# Shaping a nanobody against a DUF4242 domain

A glutamate juts from the middle of a helix, flanked by a phenylalanine and an alanine, so that charge and nonpolar surface sit side by side. It marks the center of a largely helical site on our target, a DUF4242 domain-containing protein from Gammaproteobacteria. The binder is a 125-residue nanobody. Every structure and binding outcome here is computed, not measured.

Target sequence: MMKNYMVAHTFKSEEHRSKHFEASSQLTPEYMREHMKNDSASFQMNWGNPDEMVTYCWWKAESPAAILEMLGEMAELYHNDIKEMPLVANVAD

Starting nanobody: QVQLVETGGGLVQPGGSLRLSCTASGFRFRFSEMNWVRQAPGKGLEWLSGILSIGNDTYYADSVKGRFTISRDNAKNTLYLQMNSLQPDDTAVYFCAKEDLQFKRRRIVPTEIIWGQGTQVTVSS

Folding the sequences together gives this model.
Amino acid sequence: MMKNYMVAHTFKSEEHRSKHFEASSQLTPEYMREHMKNDSASFQMNWGNPDEMVTYCWWKAESPAAILEMLGEMAELYHNDIKEMPLVANVAD
Amino acid sequence: QVQLVETGGGLVQPGGSLRLSCTASGFRFRFSEMNWVRQAPGKGLEWLSGILSIGNDTYYADSVKGRFTISRDNAKNTLYLQMNSLQPDDTAVYFCAKEDLQFKRRRIVPTEIIWGQGTQVTVSS
């Protein structure tokens, strides 16, 4: 059963922030849609400001562990705060 | 296609200054760590300086610290090296370089280093 999670990634240092952007620089929305999902976790959206030390992701997943598994080595760049978000109000057209 | 093009080299007298430029295309320059490297005649490659993506953190080899300054202009996709107090031992071909990283199959994988064609700096009377 998939649940909504908000993930706050706080970069461990400016070097980790730099590595995050370098390693993710060639990821396209099309690639992420096809490859950052499996039966247990599916990446949905990222919100971020590259000048900040934190970035935010929405995942649908069975558990926090499933999200960390999908992130693999990228998860090592951050302190990961993963919170289930069972309440949603979407007013976008 | 990723391309790096160095310019600004030339002949300069000892004690002089030059500013090198590296124009980048084919990748998201703002998100890349950039470096300057040189190769003196008959010598190996020497790393000189690096600048992180996004932020302004810079690093220097001891041989150039205090004399050289790396900077970047993300709006112009251009990396700079200001070289002051040049001496004959600084004679070399100067290259800008980037290491390419990819996130692939849950791993961060380094790829090849991308180099420009270089610009010649000659310090001589």

Numbering runs sequentially along each chain, without an antibody scheme. Each step changes the template, meaning the best design so far. Target residues are identified as such; all others are the binder's.

## Step 1: Leu101 and Phe103

With isoleucine in place of Leu101 and leucine in place of Phe103, the predicted verdict is detrimental. In the template's CDR3, Leu101 rests on target Lys19, Glu22 and Ala23, while Phe103 lies against target Leu71 and Met74 and shares a backbone hydrogen bond with target Ala23. The variant cannot be placed reliably, and either change could be responsible.

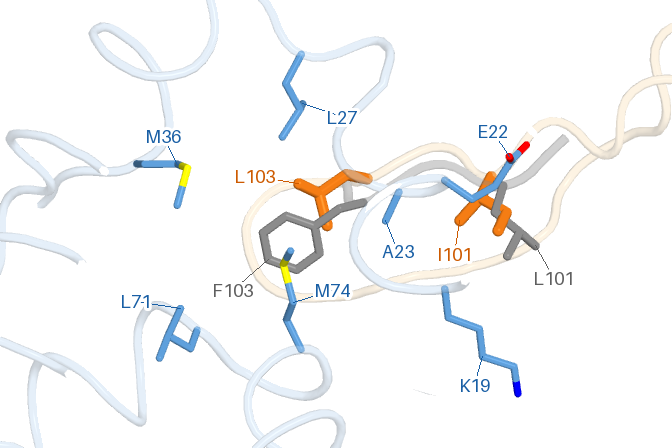
Isoleucine in place of Leu101 and leucine in place of Phe103, with old side chains gray, new ones orange, and target residues including Ala23 and Met74 blue. Here and below, any dashes link polar atoms that lie close in one sampled model; some don't hold up in repeat predictions, and the text doesn't count them.

## Step 2: Phe31

Modeling suggests that proline in place of Phe31 loosens binding. This CDR1 ring normally meets target Phe21 and Pro50. No dependable pose emerges, but proline plausibly costs that hydrophobic contact and constrains the loop.

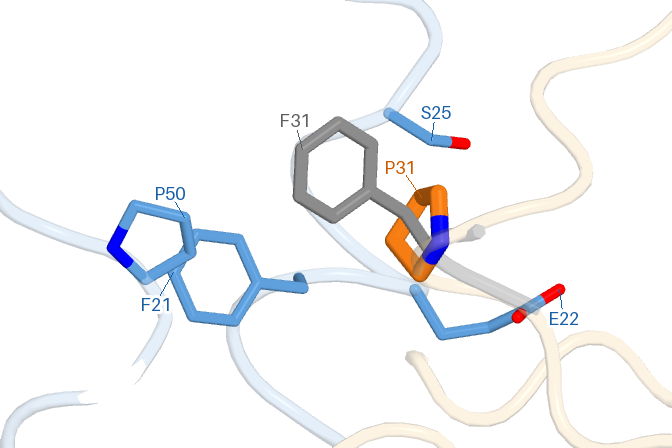
Proline in place of Phe31, overlaid on the template's pose near target Phe21 and Pro50.

## Step 3: Arg28 and Asp57

The variant with glycine in place of Arg28 and isoleucine in place of Asp57 underperforms the template in predicted binding. Arg28, in CDR1, leans on target Ser25 and hydrogen-bonds to its backbone; Asp57, in CDR2, sits near the like charge of target Glu14. The new geometry is uncertain, but losing the arginine may outweigh any relief from repulsion.

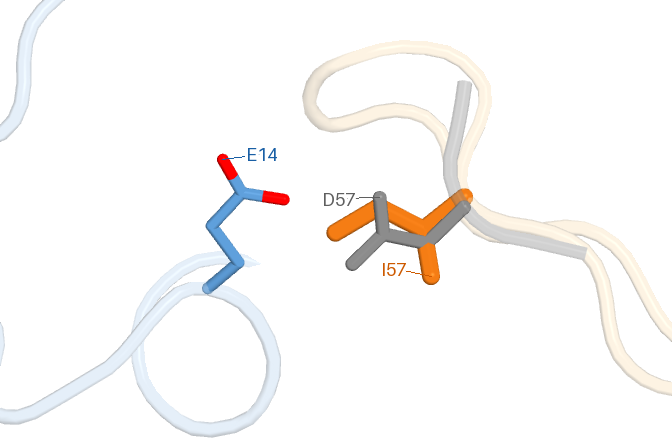
Isoleucine in place of Asp57, overlaid on the template's pose near target Glu14.

## Step 4: Phe31 and Asp57

With methionine in place of Phe31 and arginine in place of Asp57, computed affinity appears lower. Arginine could in principle pair with target Glu14, but there is no trustworthy pose to show it. Flexible methionine may also cover target Phe21 and Pro50 less well than a ring.

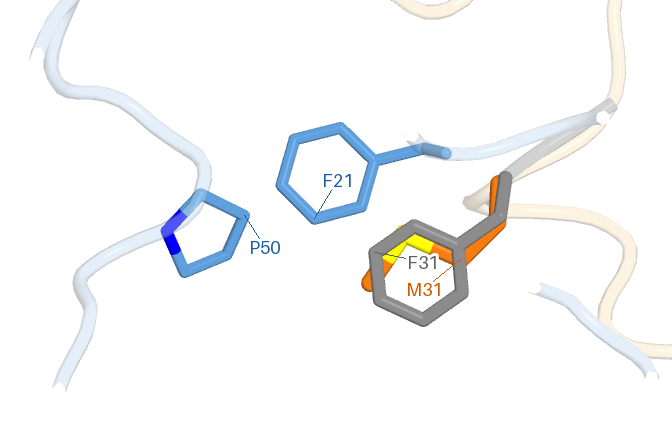
Methionine in place of Phe31, superposed on the template's pose beside target Phe21 and Pro50.

## Step 5: Ser53

Alanine in place of Ser53 is predicted to make a tighter binder. This CDR2 residue keeps its backbone hydrogen bond to target Ser18 and trades the side-chain one for packing, while neighboring Leu52 gains contact with target Glu14. I infer that a methyl suits this spot better than a hydroxyl, which must shed water to bind. Ala53 joins the template.

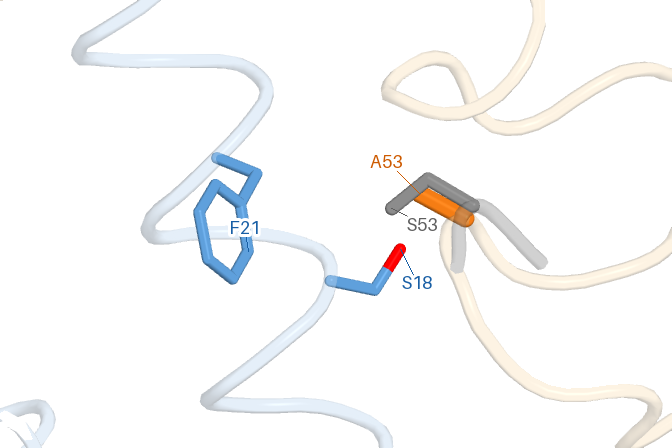
Alanine in place of Ser53, with target Ser18 and Phe21.

## Step 6: Glu99 and Arg106

For tyrosine in place of Glu99 and leucine in place of Arg106, the computed verdict is strongly detrimental. In the template's CDR3, Glu99 only grazes target Glu22, whereas Arg106 contacts target Met70 and bonds backbone to backbone with target Glu73. Without a credible pose, I cannot separate a disturbed loop from the loss of positive charge beside an acidic stretch.

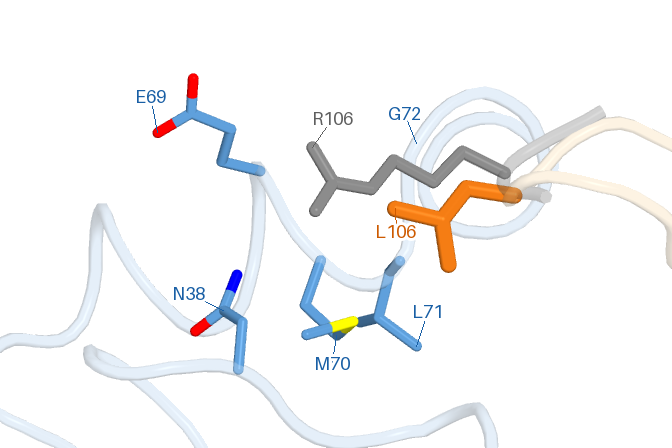
Leucine in place of Arg106, with target Glu69, Met70 and Leu71.

## Step 7: Ile54

The modeled complex suggests that tryptophan in place of Ile54 loosens binding. The indole keeps this CDR2 position's contacts with target Arg17, Phe21 and Pro50, reaches target Ser18 and hydrogen-bonds to target Asp51. However, Leu52 and Ala53 both lose hold of that serine, backbone hydrogen bond included. The larger ring seems to gain its contacts at its neighbors' expense.

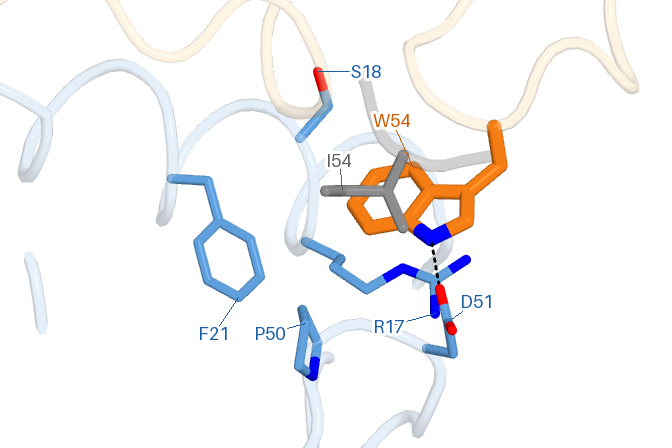
Tryptophan in place of Ile54, among target Arg17, Ser18, Phe21, Pro50 and Asp51.

## Step 8: Glu33 and Leu101

With lysine in place of Glu33 and isoleucine in place of Leu101, the variant outperforms the template in predicted binding. In CDR1, Glu33's backbone hydrogen bond to target Glu22, the central glutamate, gives way to lysine packing against it. Ile101 keeps leucine's partners, and Phe103 gains packing with target Ala23. Removing an acid beside an acid is a plausible explanation, though neither change is isolated. Both carry forward.

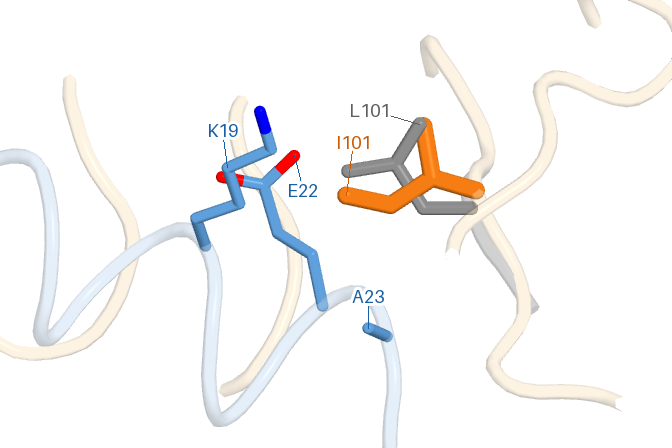
Isoleucine in place of Leu101, against target Lys19, Glu22 and Ala23.

## Step 9: Ala53 and Phe103

With tyrosine in place of Ala53 and glutamate in place of Phe103, predicted affinity is far lower. The complex is poorly defined, but both are suspect: tyrosine may crowd target Ser18, and glutamate brings charge to the nonpolar patch of target Ala23, Leu71 and Met74.

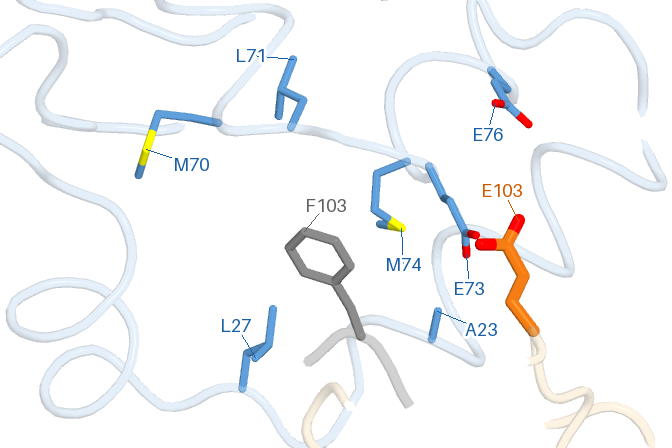
Glutamate in place of Phe103, overlaid on the template's pose near target Ala23, Leu71 and Met74.

## Step 10: Phe31 and Phe103

Valine in place of Phe31 with tryptophan in place of Phe103 is expected to make a much looser binder. Valine may fall short of target Phe21 and Pro50, and tryptophan may be too broad beside target Leu71 and Met74. No reliable structure settles the matter.

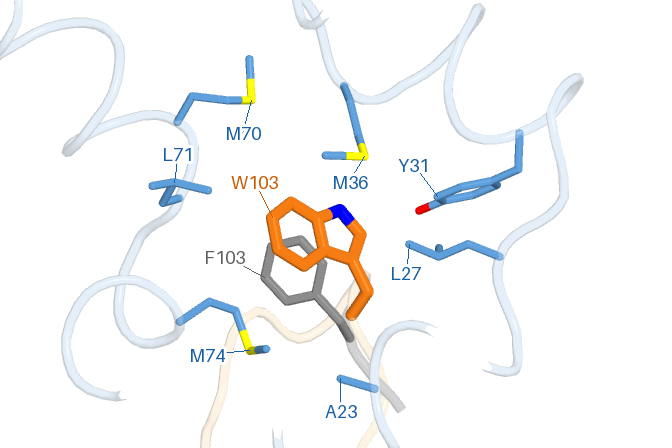
Tryptophan in place of Phe103, with target Ala23, Leu27, Leu71 and Met74.

## Step 11: Lys33 and Phe103

For glutamate in place of Lys33 and leucine in place of Phe103, the predicted effect is severely detrimental. The pair returns an acid to the neighborhood of target Glu22 and removes the ring from the nonpolar patch. Either could hurt, and the pose is too uncertain to say more.

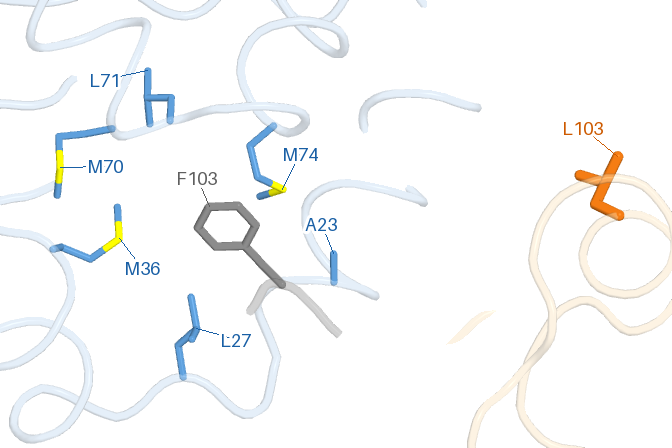
Leucine in place of Phe103, superposed on the template's pose near target Ala23, Leu71 and Met74.

## Step 12: Phe103 and Ile108

Modeling suggests that glutamate in place of Phe103 and glutamine in place of Ile108 greatly loosen binding. In the template's CDR3, Ile108 bridges two helical stretches, touching target Lys19 and Ala23 on one side and target Glu73, Met74 and Leu77 on the other. The variant finds no convincing placement, perhaps because both hydrophobic anchors become polar.

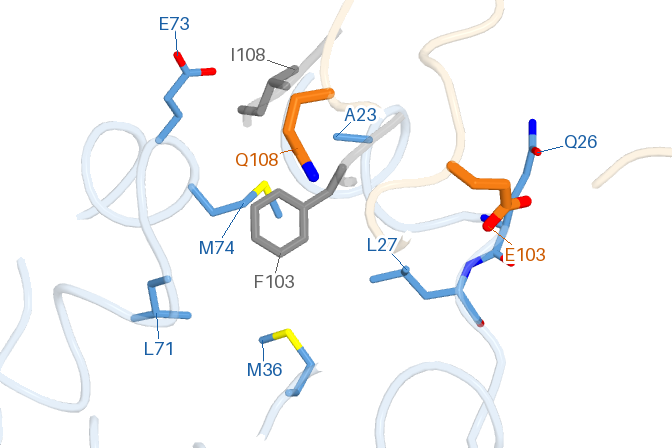
Glutamate in place of Phe103 and glutamine in place of Ile108, overlaid on the template's pose near target Ala23, Glu73 and Met74.

## Step 13: Ala53 and Ile101

With tyrosine in place of Ala53 and valine in place of Ile101, predicted binding falls far short of the template's. Tyrosine still touches target Ser18 and hydrogen-bonds to target Arg17, but the backbone bond to the serine disappears. The shorter valine misses target Lys19. Although Phe103 gains target Leu27, Lys33, Leu52 and Ile54 lose target Glu22, Glu15 and Phe21, respectively, suggesting a poorer fit along the whole helix.

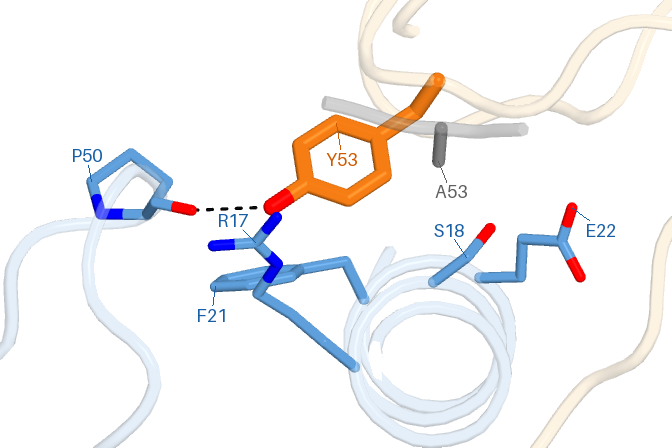
Tyrosine in place of Ala53, with target Arg17, Ser18 and Phe21.

## Step 14: Phe31 and Asp57

With tryptophan in place of Phe31 and asparagine in place of Asp57, modeled affinity seems lower. Tryptophan retains target Phe21 and Pro50 without adding partners. Asparagine removes the like charge near target Glu14 but also most of the contact, and Ala53 loses its packing against target Ser18. Those losses may outweigh the electrostatic relief.

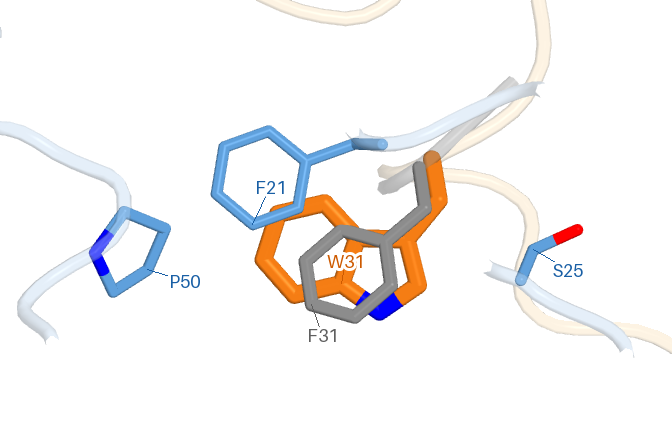
Tryptophan in place of Phe31, with target Phe21, Ser25 and Pro50.

## Step 15: Asp100 and Ile101

Asparagine in place of Asp100 with leucine in place of Ile101 is predicted to make a tighter binder. In CDR3, Asp100's hydrogen bond to target Gln26 fades to a glancing contact, and the restored leucine has the same partners as isoleucine. These contacts do not explain the gain. Both changes enter the template.

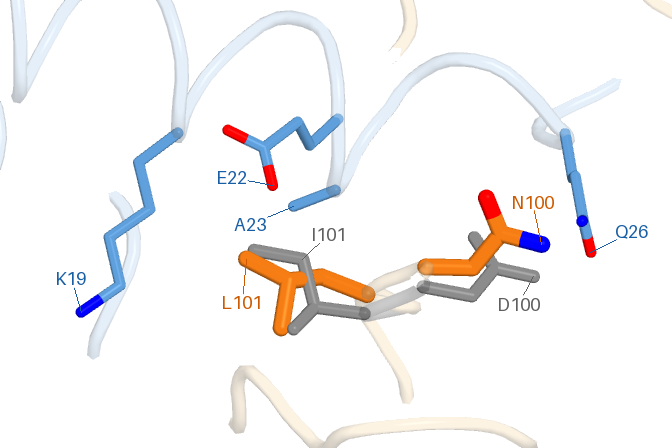
Asparagine in place of Asp100 and leucine in place of Ile101, with target Lys19, Glu22, Ala23 and Gln26.

## Step 16: Lys33 and Arg106

For histidine in place of Lys33 and lysine in place of Arg106, the computed difference is inconsequential. Histidine still rests on target Glu22. Lysine preserves the packing and salt bridge that Arg106 now makes with target Glu69, along with the backbone bond to target Glu73. The template stays as it is.

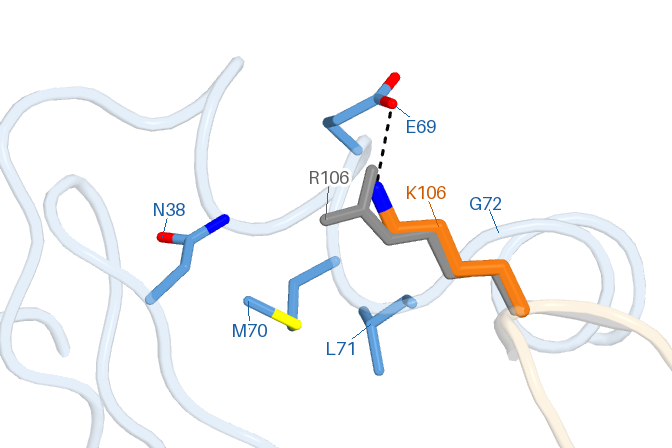
Lysine in place of Arg106, with target Glu69, Met70 and Gly72.

## The resulting design

The best design is that of step 15, differing from the start by Lys33, Ala53 and Asn100. Its interface is modeled with confidence, and its predicted binding is far better than the starting nanobody's.

Final nanobody: QVQLVETGGGLVQPGGSLRLSCTASGFRFRFSKMNWVRQAPGKGLEWLSGILAIGNDTYYADSVKGRFTISRDNAKNTLYLQMNSLQPDDTAVYFCAKENLQFKRRRIVPTEIIWGQGTQVTVSS

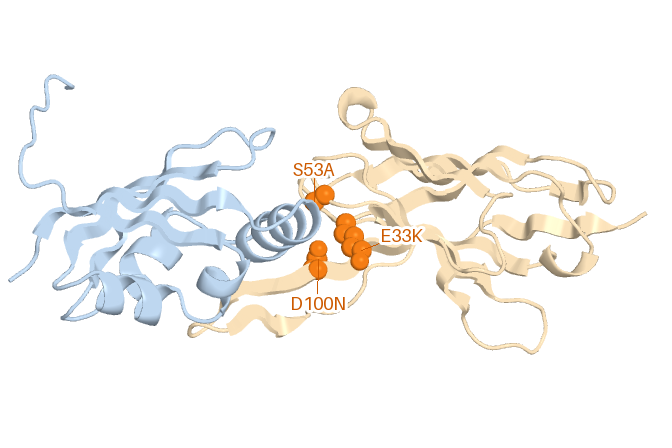
The final complex, with the target pale blue, the binder pale orange, and side chains that differ from the start as orange spheres.

## What this target wants

The predictions favor closely fitted hydrophobic side chains: Phe31 and Ile54 over target Phe21 and Pro50, Leu101 along the central helix, and Phe103 and Ile108 around target Met74. Every variant replacing either phenylalanine fares worse, though Phe103 is never changed alone. Alanine is preferred at position 53, where the backbone meets target Ser18.

Around these anchors, the favored designs have lysine or histidine at 33 beside target Glu22, arginine or lysine at 106 beside target Glu69, and asparagine at 100, although all that evidence comes from paired changes. Arg30 and Arg107, never varied, form modeled salt bridges with target Asp51 and Glu73.

The predictions argue against bulk at 53 and 54, polar replacements for the CDR3 anchors, and probably an acid at 33. They also caution against judging a change by one contact: an added hydrogen bond can accompany a poorer design, and no paired change removing Asp57's like charge improves on its template.